Biochemist: What surface does this antibody Fv cover on its target, NADH dehydrogenase [ubiquinone] 1 alpha subcomplex subunit 2?

Target: MAAAVVRGLGSALAKNLREIRIHVCQTSAASKGTRDFVEQHYVDLKRANADFPILVRECSGVEARLWARYDLGKERSVSLDNMSVDQVAQSLHTLVQAKP

Starting antibody: VH: QVQLVQSGAEVKKPGASVKVSCKASGYTSSIFLISWVRQAPGQGIEWMGWITLKSGLTNYAQKVQGRVTMTTDRSTSTAYMDLRSLRSDDTAVYYCARSFRFPKGGGITASSMQVWGQGTTVTVSS VL: DVVMTQSPLSLPVTLGQPASISCRSSQSLLDSDGDTRLNWFQQRPGQSPRRLIYKVSNQSSGVPDRFSGSGSGTDFTLKISRVEAEDVGFYYCMQNLPTPYTFGGGTKVEIK

This is the structural model for those sequences.
Amino acid sequence: MAAAVVRGLGSALAKNLREIRIHVCQTSAASKGTRDFVEQHYVDLKRANADFPILVRECSGVEARLWARYDLGKERSVSLDNMSVDQVAQSLHTLVQAKP
Amino acid sequence: QVQLVQSGAEVKKPGASVKVSCKASGYTSSIFLISWVRQAPGQGIEWMGWITLKSGLTNYAQKVQGRVTMTTDRSTSTAYMDLRSLRSDDTAVYYCARSFRFPKGGGITASSMQVWGQGTTVTVSS
Amino acid sequence: DVVMTQSPLSLPVTLGQPASISCRSSQSLLDSDGDTRLNWFQQRPGQSPRRLIYKVSNQSSGVPDRFSGSGSGTDFTLKISRVEAEDVGFYYCMQNLPTPYTFGGGTKVEIK
Repeated sequence: MAAAVVRGLGSALAKNLREIRIHVCQTSAASKGTRDFVEQHYVDLKRANADFPILVRECSGVEARLWARYDLGKERSVSLDNMSVDQVAQSLHTLVQAKP
Repeated sequence: QVQLVQSGAEVKKPGASVKVSCKASGYTSSIFLISWVRQAPGQGIEWMGWITLKSGLTNYAQKVQGRVTMTTDRSTSTAYMDLRSLRSDDTAVYYCARSFRFPKGGGITASSMQVWGQGTTVTVSS
Repeated sequence: DVVMTQSPLSLPVTLGQPASISCRSSQSLLDSDGDTRLNWFQQRPGQSPRRLIYKVSNQSSGVPDRFSGSGSGTDFTLKISRVEAEDVGFYYCMQNLPTPYTFGGGTKVEIK
């Protein structure tokens, strides 16, 4: 499911977004799905969107969170705490399609 | 787009040094690191170490400790592996491979090597 | 250092038949997250290594479904369900838990 979601996004991140940021704790159980998503899918996502900023920020104790930056400095975020890899992928898809 | 391009083949004499480059085009995130491995003719694969692209932190295999220096040039997204005091048993194909520091554990944890350079043949002969 | 022992060293196979490669580590590869850090690489003649499998059983992107990984603890297996001509080459297991990261000695797969 997550692999299909990432394939479906293809090279389209820059159409609607200017940047994504992923905040993640290195050790917490709540961030495990986010850590796994980065390990499993970051390379394919970056290959398809080579010039698009995909930032991964690790900090002890941080809530796992996905940030999207749109035009005019507008931002949205969603908590990734306790999400599975598939739920993280779906959250990314939802943010790519949002219109803030 | 995510490509690792290595410098060309080298022929060296024992005692010389070699510096292999690895350009990591298409990577902009600070979490990337480059692993270096080598493969002697007809032999298996030996890990030499890694370097983080942004901060330049290194981890060297004990077998090459003291003879290897890994560096980066952030302006060109290029990693370098400098191996000194070459011996005939350093004859190998040298590969760079991209891993990234993924957020796990208390230190630096590298993903397994998914993206590989084309290899650089280094021949050390008298 | 973690020693990775592969068997067999040479594996002649018939096209369309299954193949199985074993790898044993000298210690557990289980990390603090409960993931097992065992990987499989393919190296076709004259090419760079290519990652097939990571964390025991996860297929890398673009890897055919006929490749599968299994195992736990210190014993791991790569299976090819139906060998094709393009599968000729060397296969290596590799651990990325403690440094130095270490590879098995390799298994040569060839068509008989």

Structural biologist: Mostly a helical stretch mixing charged and hydrophobic side chains, plus a neighboring strand and loop. The structures and binding changes are all computed, with none confirmed by measurement. Numbering is sequential along each chain, and antibody residues are marked heavy or light.

Biochemist: Does heavy T28D/P103K give better affinity than the start?

Structural biologist: Yes, far better predicted affinity, making it the incumbent that we build on. In CDR-H1, heavy T28 has no stable partner, whereas aspartate forms a salt bridge with target R57 and hydrogen bonds with Y42 and V56. In CDR-H3, heavy K103 keeps only target Q26 of proline's contacts with V24, Q26, R35 and E58. The new polar bonds may explain the gain, but neither substitution is isolated.

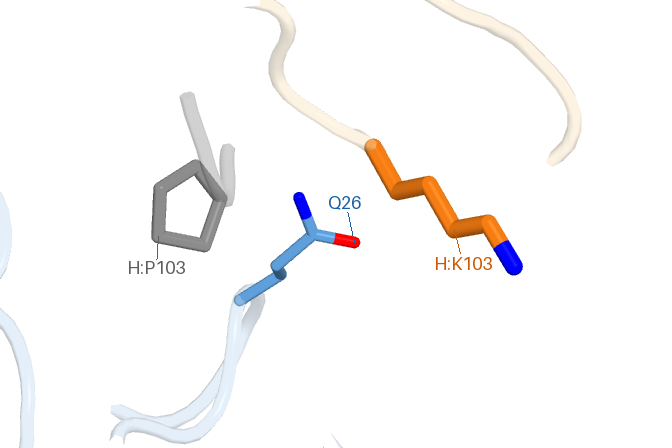
Heavy P103K beside target Q26, with the old binder laid onto the new pose: old side chain gray, new orange, target blue. These views use one predicted model apiece and draw its polar contacts as dashes; the text counts only contacts that most of the models share.

Biochemist: Does heavy R98T/F102R enhance binding?

Structural biologist: No, it sharply reduces predicted binding. In the incumbent, heavy F102 rests against target E39, while heavy R98 has no lasting contact. The variant cannot be placed reliably, so the cause is unclear.

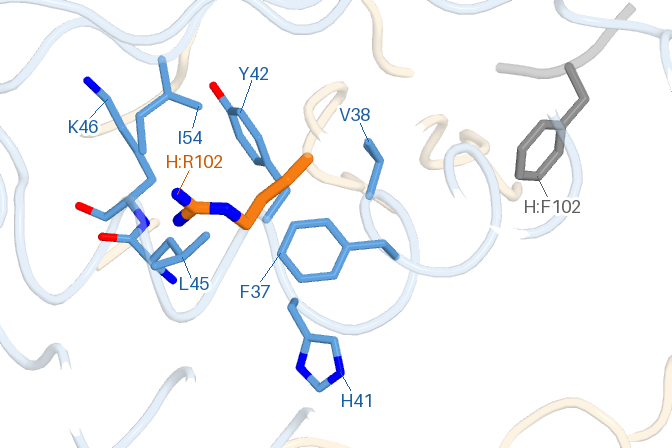
Heavy F102R laid onto the earlier pose, near target V38, H41 and Y42.

Biochemist: Does heavy S111D with light D33G make binding less effective?

Structural biologist: Yes, much less effective in the prediction, with no dependable pose. Heavy S111 lies against target E39, where aspartate could be repelled. Glycine also removes the side chain by which light D33 touches target K32 and pairs with R35.

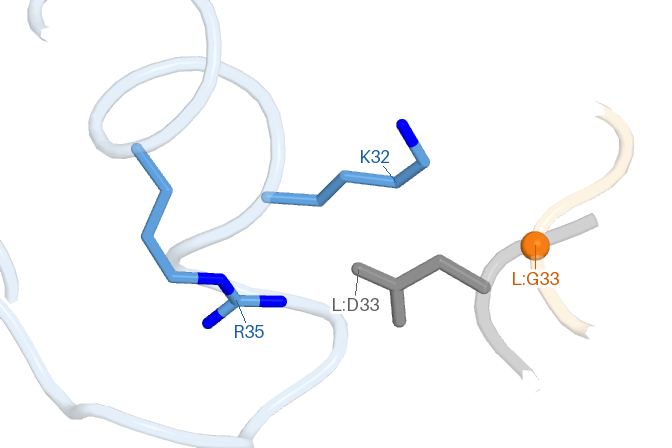
Light D33G with target K32 and R35.

Biochemist: Is heavy F32D/I108T worth making?

Structural biologist: Probably not; binding is predicted to fall. Heavy F32 packs against target Y42, and aspartate loses that contact, plausibly because a small charged group replaces a ring poorly. Nearby, heavy D28 loses its salt bridge to target R57. Heavy 108 has no steady partner either way.

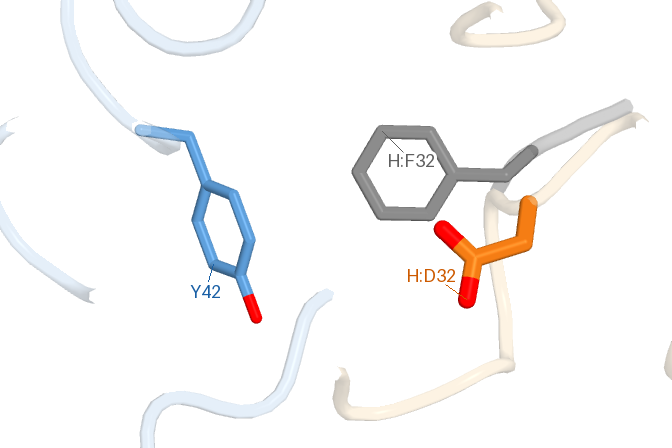
Heavy F32D with target Y42.

Biochemist: Would heavy K103R with light D33E bind better or worse than the incumbent?

Structural biologist: Worse, as modelled. Heavy R103 still touches target Q26 and adds a hydrogen bond to it, while light E33 preserves the contacts with target K32 and R35. These contacts don't explain the decline.

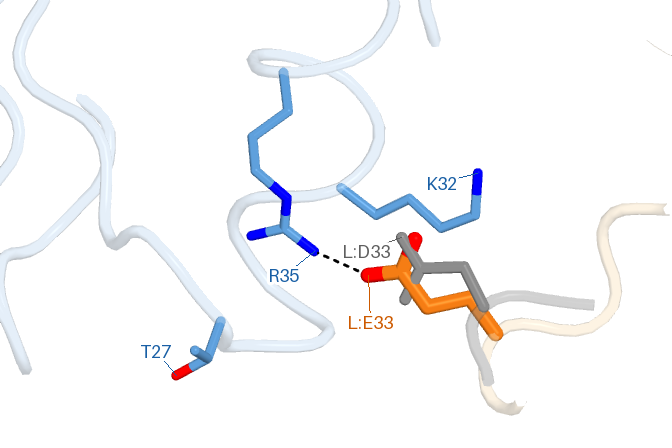
Light D33E with target T27, K32 and R35.

Biochemist: Does heavy F32D/S111T with light S60A improve affinity?

Structural biologist: No, predicted affinity is poorer. Heavy D32 again lets go of target Y42. Heavy T111 keeps serine's contact with target E39, but heavy F100 and F102 lose theirs, and light 60 remains unengaged. The repeated decline suggests that the ring at heavy 32 matters.

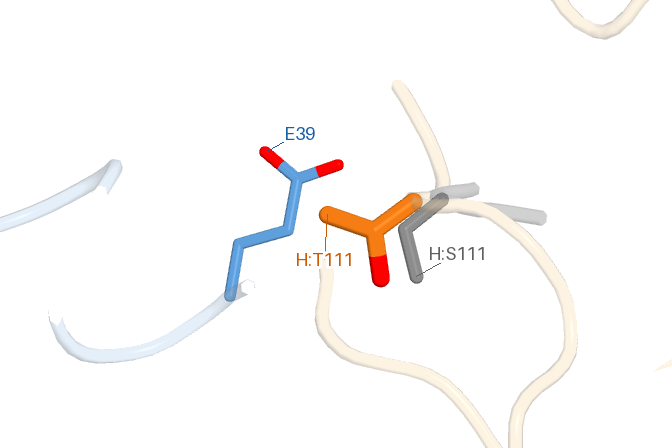
Heavy S111T with target E39.

Biochemist: Does heavy S111T with light D33E enhance binding?

Structural biologist: No, it reduces computed binding. Both retain their target partners, E39 for the threonine and K32 and R35 for the glutamate, but heavy F102 slips off target E39. The larger side chains may shift the fit, though the evidence is thin.

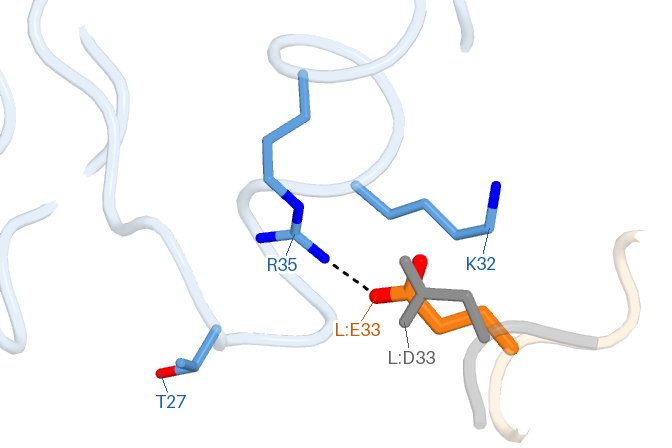
Light D33E beside target T27, K32 and R35.

Biochemist: Does heavy F102H/K104Y with light K55I make the antibody less effective?

Structural biologist: Yes, it is predicted to bind less well. Heavy 102 trades packing for a hydrogen bond to target E39, and the previously unengaged heavy 104 just grazes target Q26 and T27. Isoleucine cannot replace the salt bridges from light K55 to target D36 and E39, a likely cost on this acidic patch.

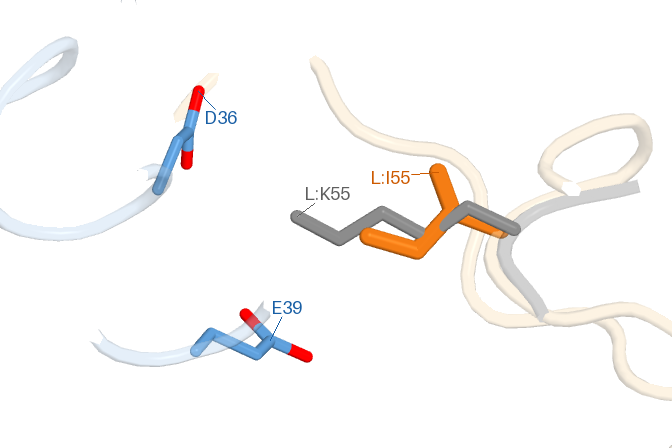
Light K55I with target D36 and E39.

Biochemist: What about light D33G/Y54S? Is it worthwhile?

Structural biologist: Probably not; a large drop in binding is predicted. Light G33 loses the salt bridge to target R35 and scarcely reaches K32. Light S54 loses tyrosine's packing against target Q40. Shrinking both side chains seems to strip away light-chain support.

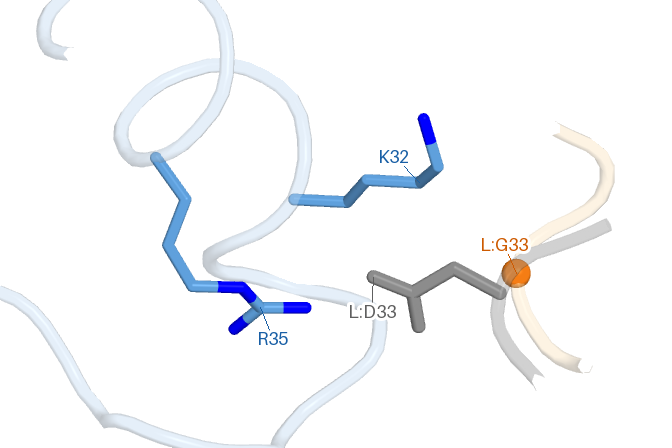
Light D33G beside target K32 and R35.

Biochemist: Would heavy F102R/K104G with light N58I bind better or worse?

Structural biologist: Better in the prediction, so all three substitutions join the incumbent. Heavy 102 goes from packing against target E39 to skimming R35 and E39. Heavy 104 stays unengaged, and light I58 gains a faint touch on target Q40. Such slight contacts don't explain the gain. Since heavy R102 is tolerated here, heavy R98T becomes the likelier cause of their earlier joint loss.

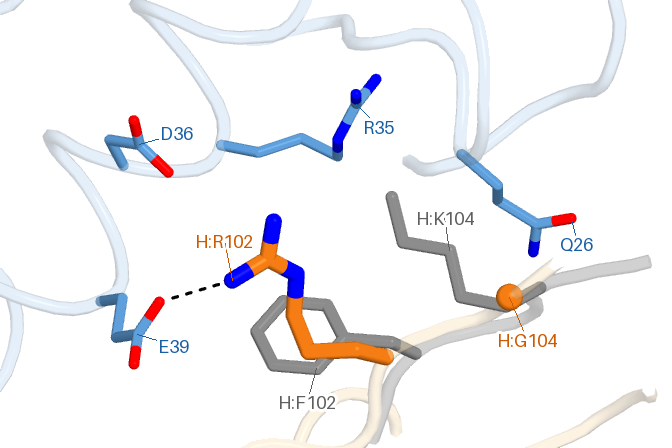
Heavy F102R/K104G with target Q26, R35, D36 and E39.

Biochemist: Does heavy R101K with light D35L give better affinity than this incumbent?

Structural biologist: No, far poorer predicted affinity. The salt bridge from heavy R101 to target E58 dwindles to a marginal contact, perhaps because lysine has less reach. Leucine abolishes the bridge from light D35 to target K32, and light D33 and Y54 disengage too. New hydrogen bonds to the backbone of target V56 apparently cannot compensate.

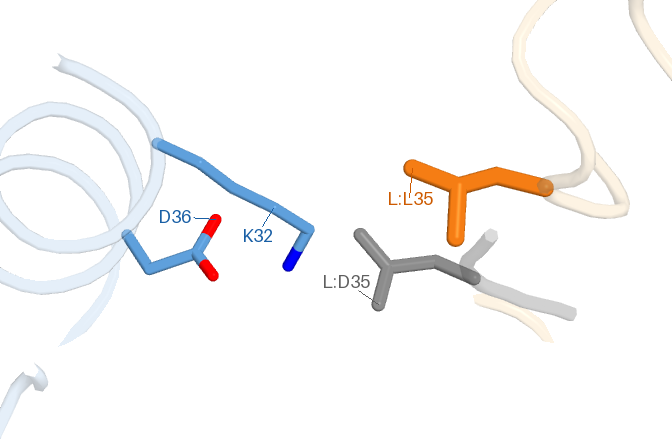
Light D35L with target K32 and D36.

Biochemist: Does heavy F32P/R101K enhance binding?

Structural biologist: No, modelled binding falls steeply, and no trustworthy pose emerges. The variant removes both the ring against target Y42 and the arginine paired with target E58. Proline might also distort CDR-H1, but these effects cannot be separated.

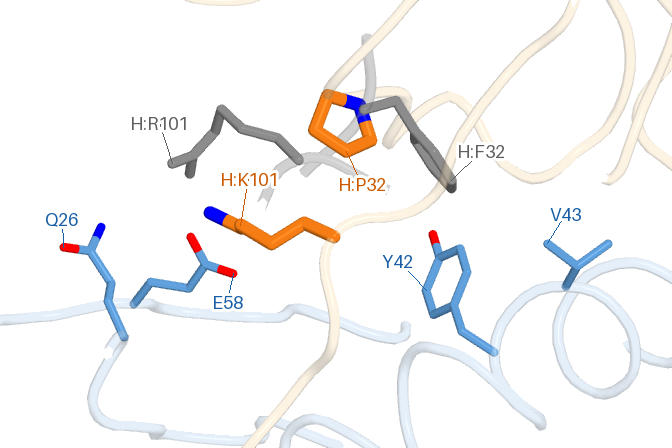
Heavy F32P/R101K laid onto the earlier pose, with target Q26, Y42, V43 and E58.

Biochemist: Does heavy R102F with light D33E/Y101L weaken binding?

Structural biologist: Yes, it is expected to. Heavy F102 replaces arginine's glancing contacts with packing against target R35 and V38. Light E33 keeps aspartate's partners, and light 101 has none either way. Heavy F100 loses target V43, but otherwise the contacts offer little explanation.

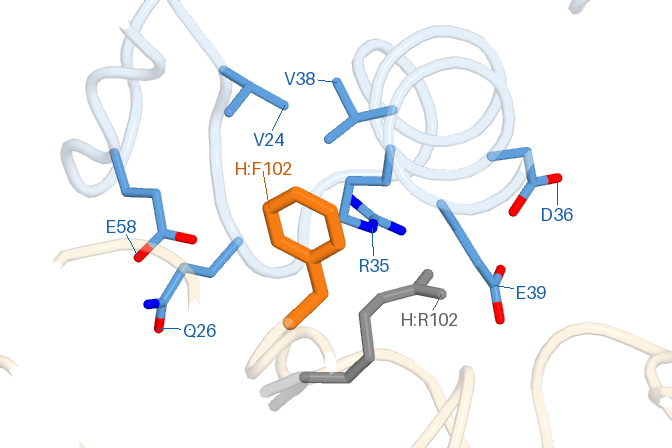
Heavy R102F with target R35, V38, E39 and E58.

Biochemist: Is heavy I31Y/F100Y worth making?

Structural biologist: Probably not; weaker binding is predicted. Heavy Y31 keeps target Y42 and V56, adding a hydrogen bond to the latter's backbone. But heavy F100 nestles among target V38, E39, Y42 and V43, and tyrosine retains only V38. Its hydroxyl may suit this largely hydrophobic patch poorly. Heavy D28 and light S61 also lose polar contacts.

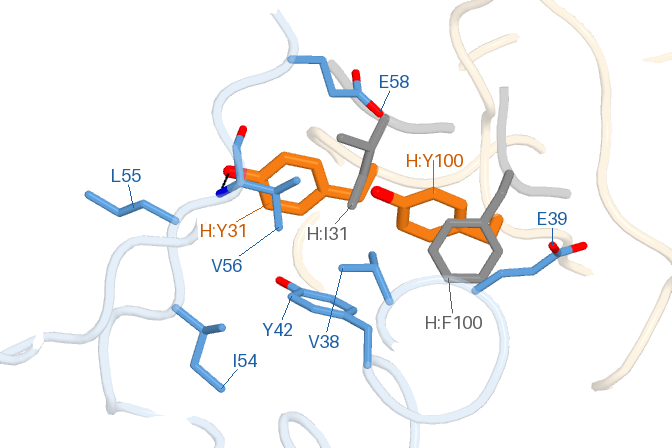
Heavy I31Y/F100Y with target V38, E39, Y42 and V56.

Biochemist: Would heavy S111T/M113P bind better or worse?

Structural biologist: Better, as computed, and both substitutions carry forward. Heavy T111 touches target E39 as serine does, and heavy 113 has no steady contact before or after, so contacts don't explain it. Proline may stiffen the base of CDR-H3 favorably. Heavy S111T also appears in losing variants, so its own contribution is uncertain.

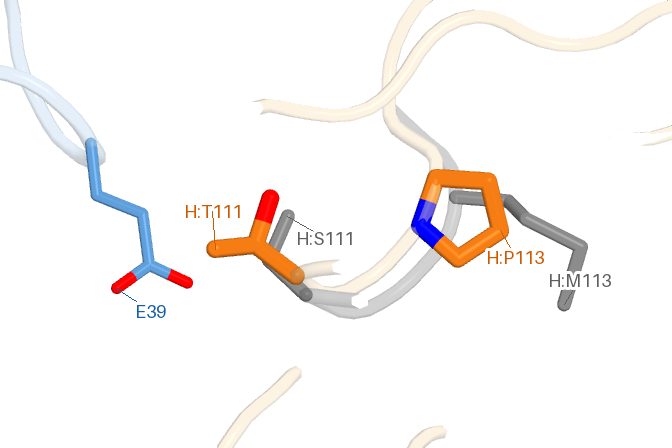
Heavy S111T/M113P with target E39.

Biochemist: Does heavy F100S with light Y54K improve affinity?

Structural biologist: No, predicted affinity is far poorer, and the binding arrangement is uncertain. Serine is probably too small and polar to replace heavy F100 against target V38, Y42 and V43. The light-chain ring against target Q40 disappears as well.

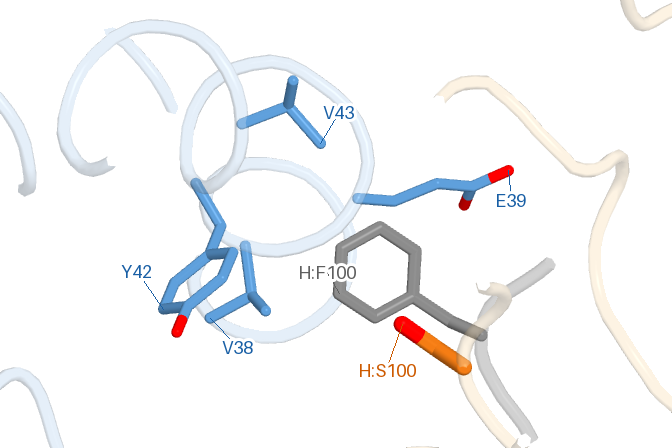
Heavy F100S with target V38, E39, Y42 and V43.

Biochemist: Does heavy I31M with light D33W enhance binding?

Structural biologist: No, predicted binding is about the same, so the incumbent stays. Heavy M31 covers target Y42 and V56 as isoleucine does. Light W33 gives up the salt bridge to target R35 but spreads across T27, S28, A29 and K32. Broader packing may offset the lost charge pair.

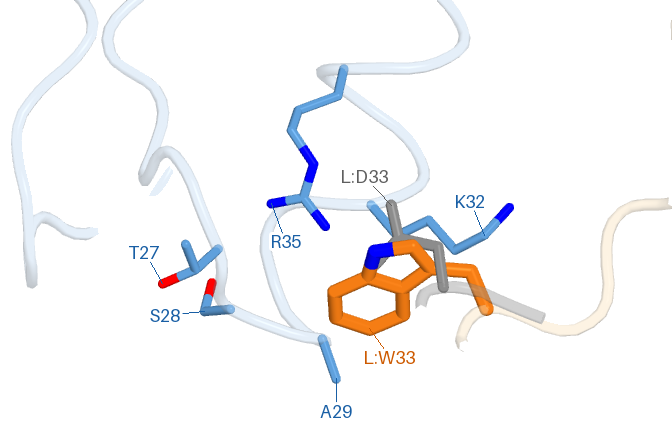
Light D33W with target T27, S28, A29, K32 and R35.

Biochemist: Which design is best overall?

Structural biologist: The one carrying heavy T28D/F102R/P103K/K104G/S111T/M113P and light N58I. It is predicted to bind far better than the start, with a confidently modelled interface.

Its sequence: VH: QVQLVQSGAEVKKPGASVKVSCKASGYDSSIFLISWVRQAPGQGIEWMGWITLKSGLTNYAQKVQGRVTMTTDRSTSTAYMDLRSLRSDDTAVYYCARSFRRKGGGGITATSPQVWGQGTTVTVSS VL: DVVMTQSPLSLPVTLGQPASISCRSSQSLLDSDGDTRLNWFQQRPGQSPRRLIYKVSIQSSGVPDRFSGSGSGTDFTLKISRVEAEDVGFYYCMQNLPTPYTFGGGTKVEIK

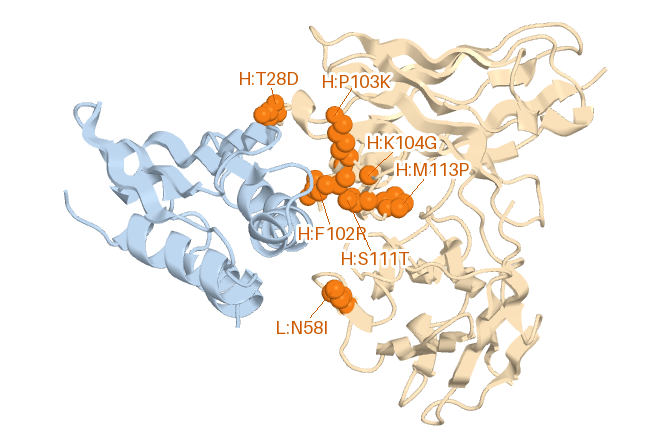
The whole final complex, with the target pale blue, the antibody pale orange and side chains differing from the start as orange spheres.

Biochemist: So what does this target want from a binder?

Structural biologist: The predictions favor a hydrophobic center: phenylalanine at heavy 100 against target V38, Y42 and V43, a ring at heavy 32 against target Y42, and a nonpolar side chain at heavy 31 against target V56. Light Y54 adds a ring against target Q40.

Around that center they favor complementary charges: heavy R101 with target E58, light K55 with target D36 and E39, and light D33 and D35 with target R35 and K32, respectively. In the final model, heavy R102 also pairs with target E58, and heavy K103 lies against target Q26 and T27. Heavy D28 arrives with a large predicted gain, although its contacts do not persist in that model. Heavy G104 and P113 may contribute through loop shape.

The predictions argue against shrinking those rings, adding a hydroxyl at heavy 100, putting an acid at heavy 111, or removing salt bridges without replacement packing. At light 33, tryptophan appears tolerated, while glycine and glutamate occur only in losing variants. Because every variant combines substitutions, each of these preferences remains an inference.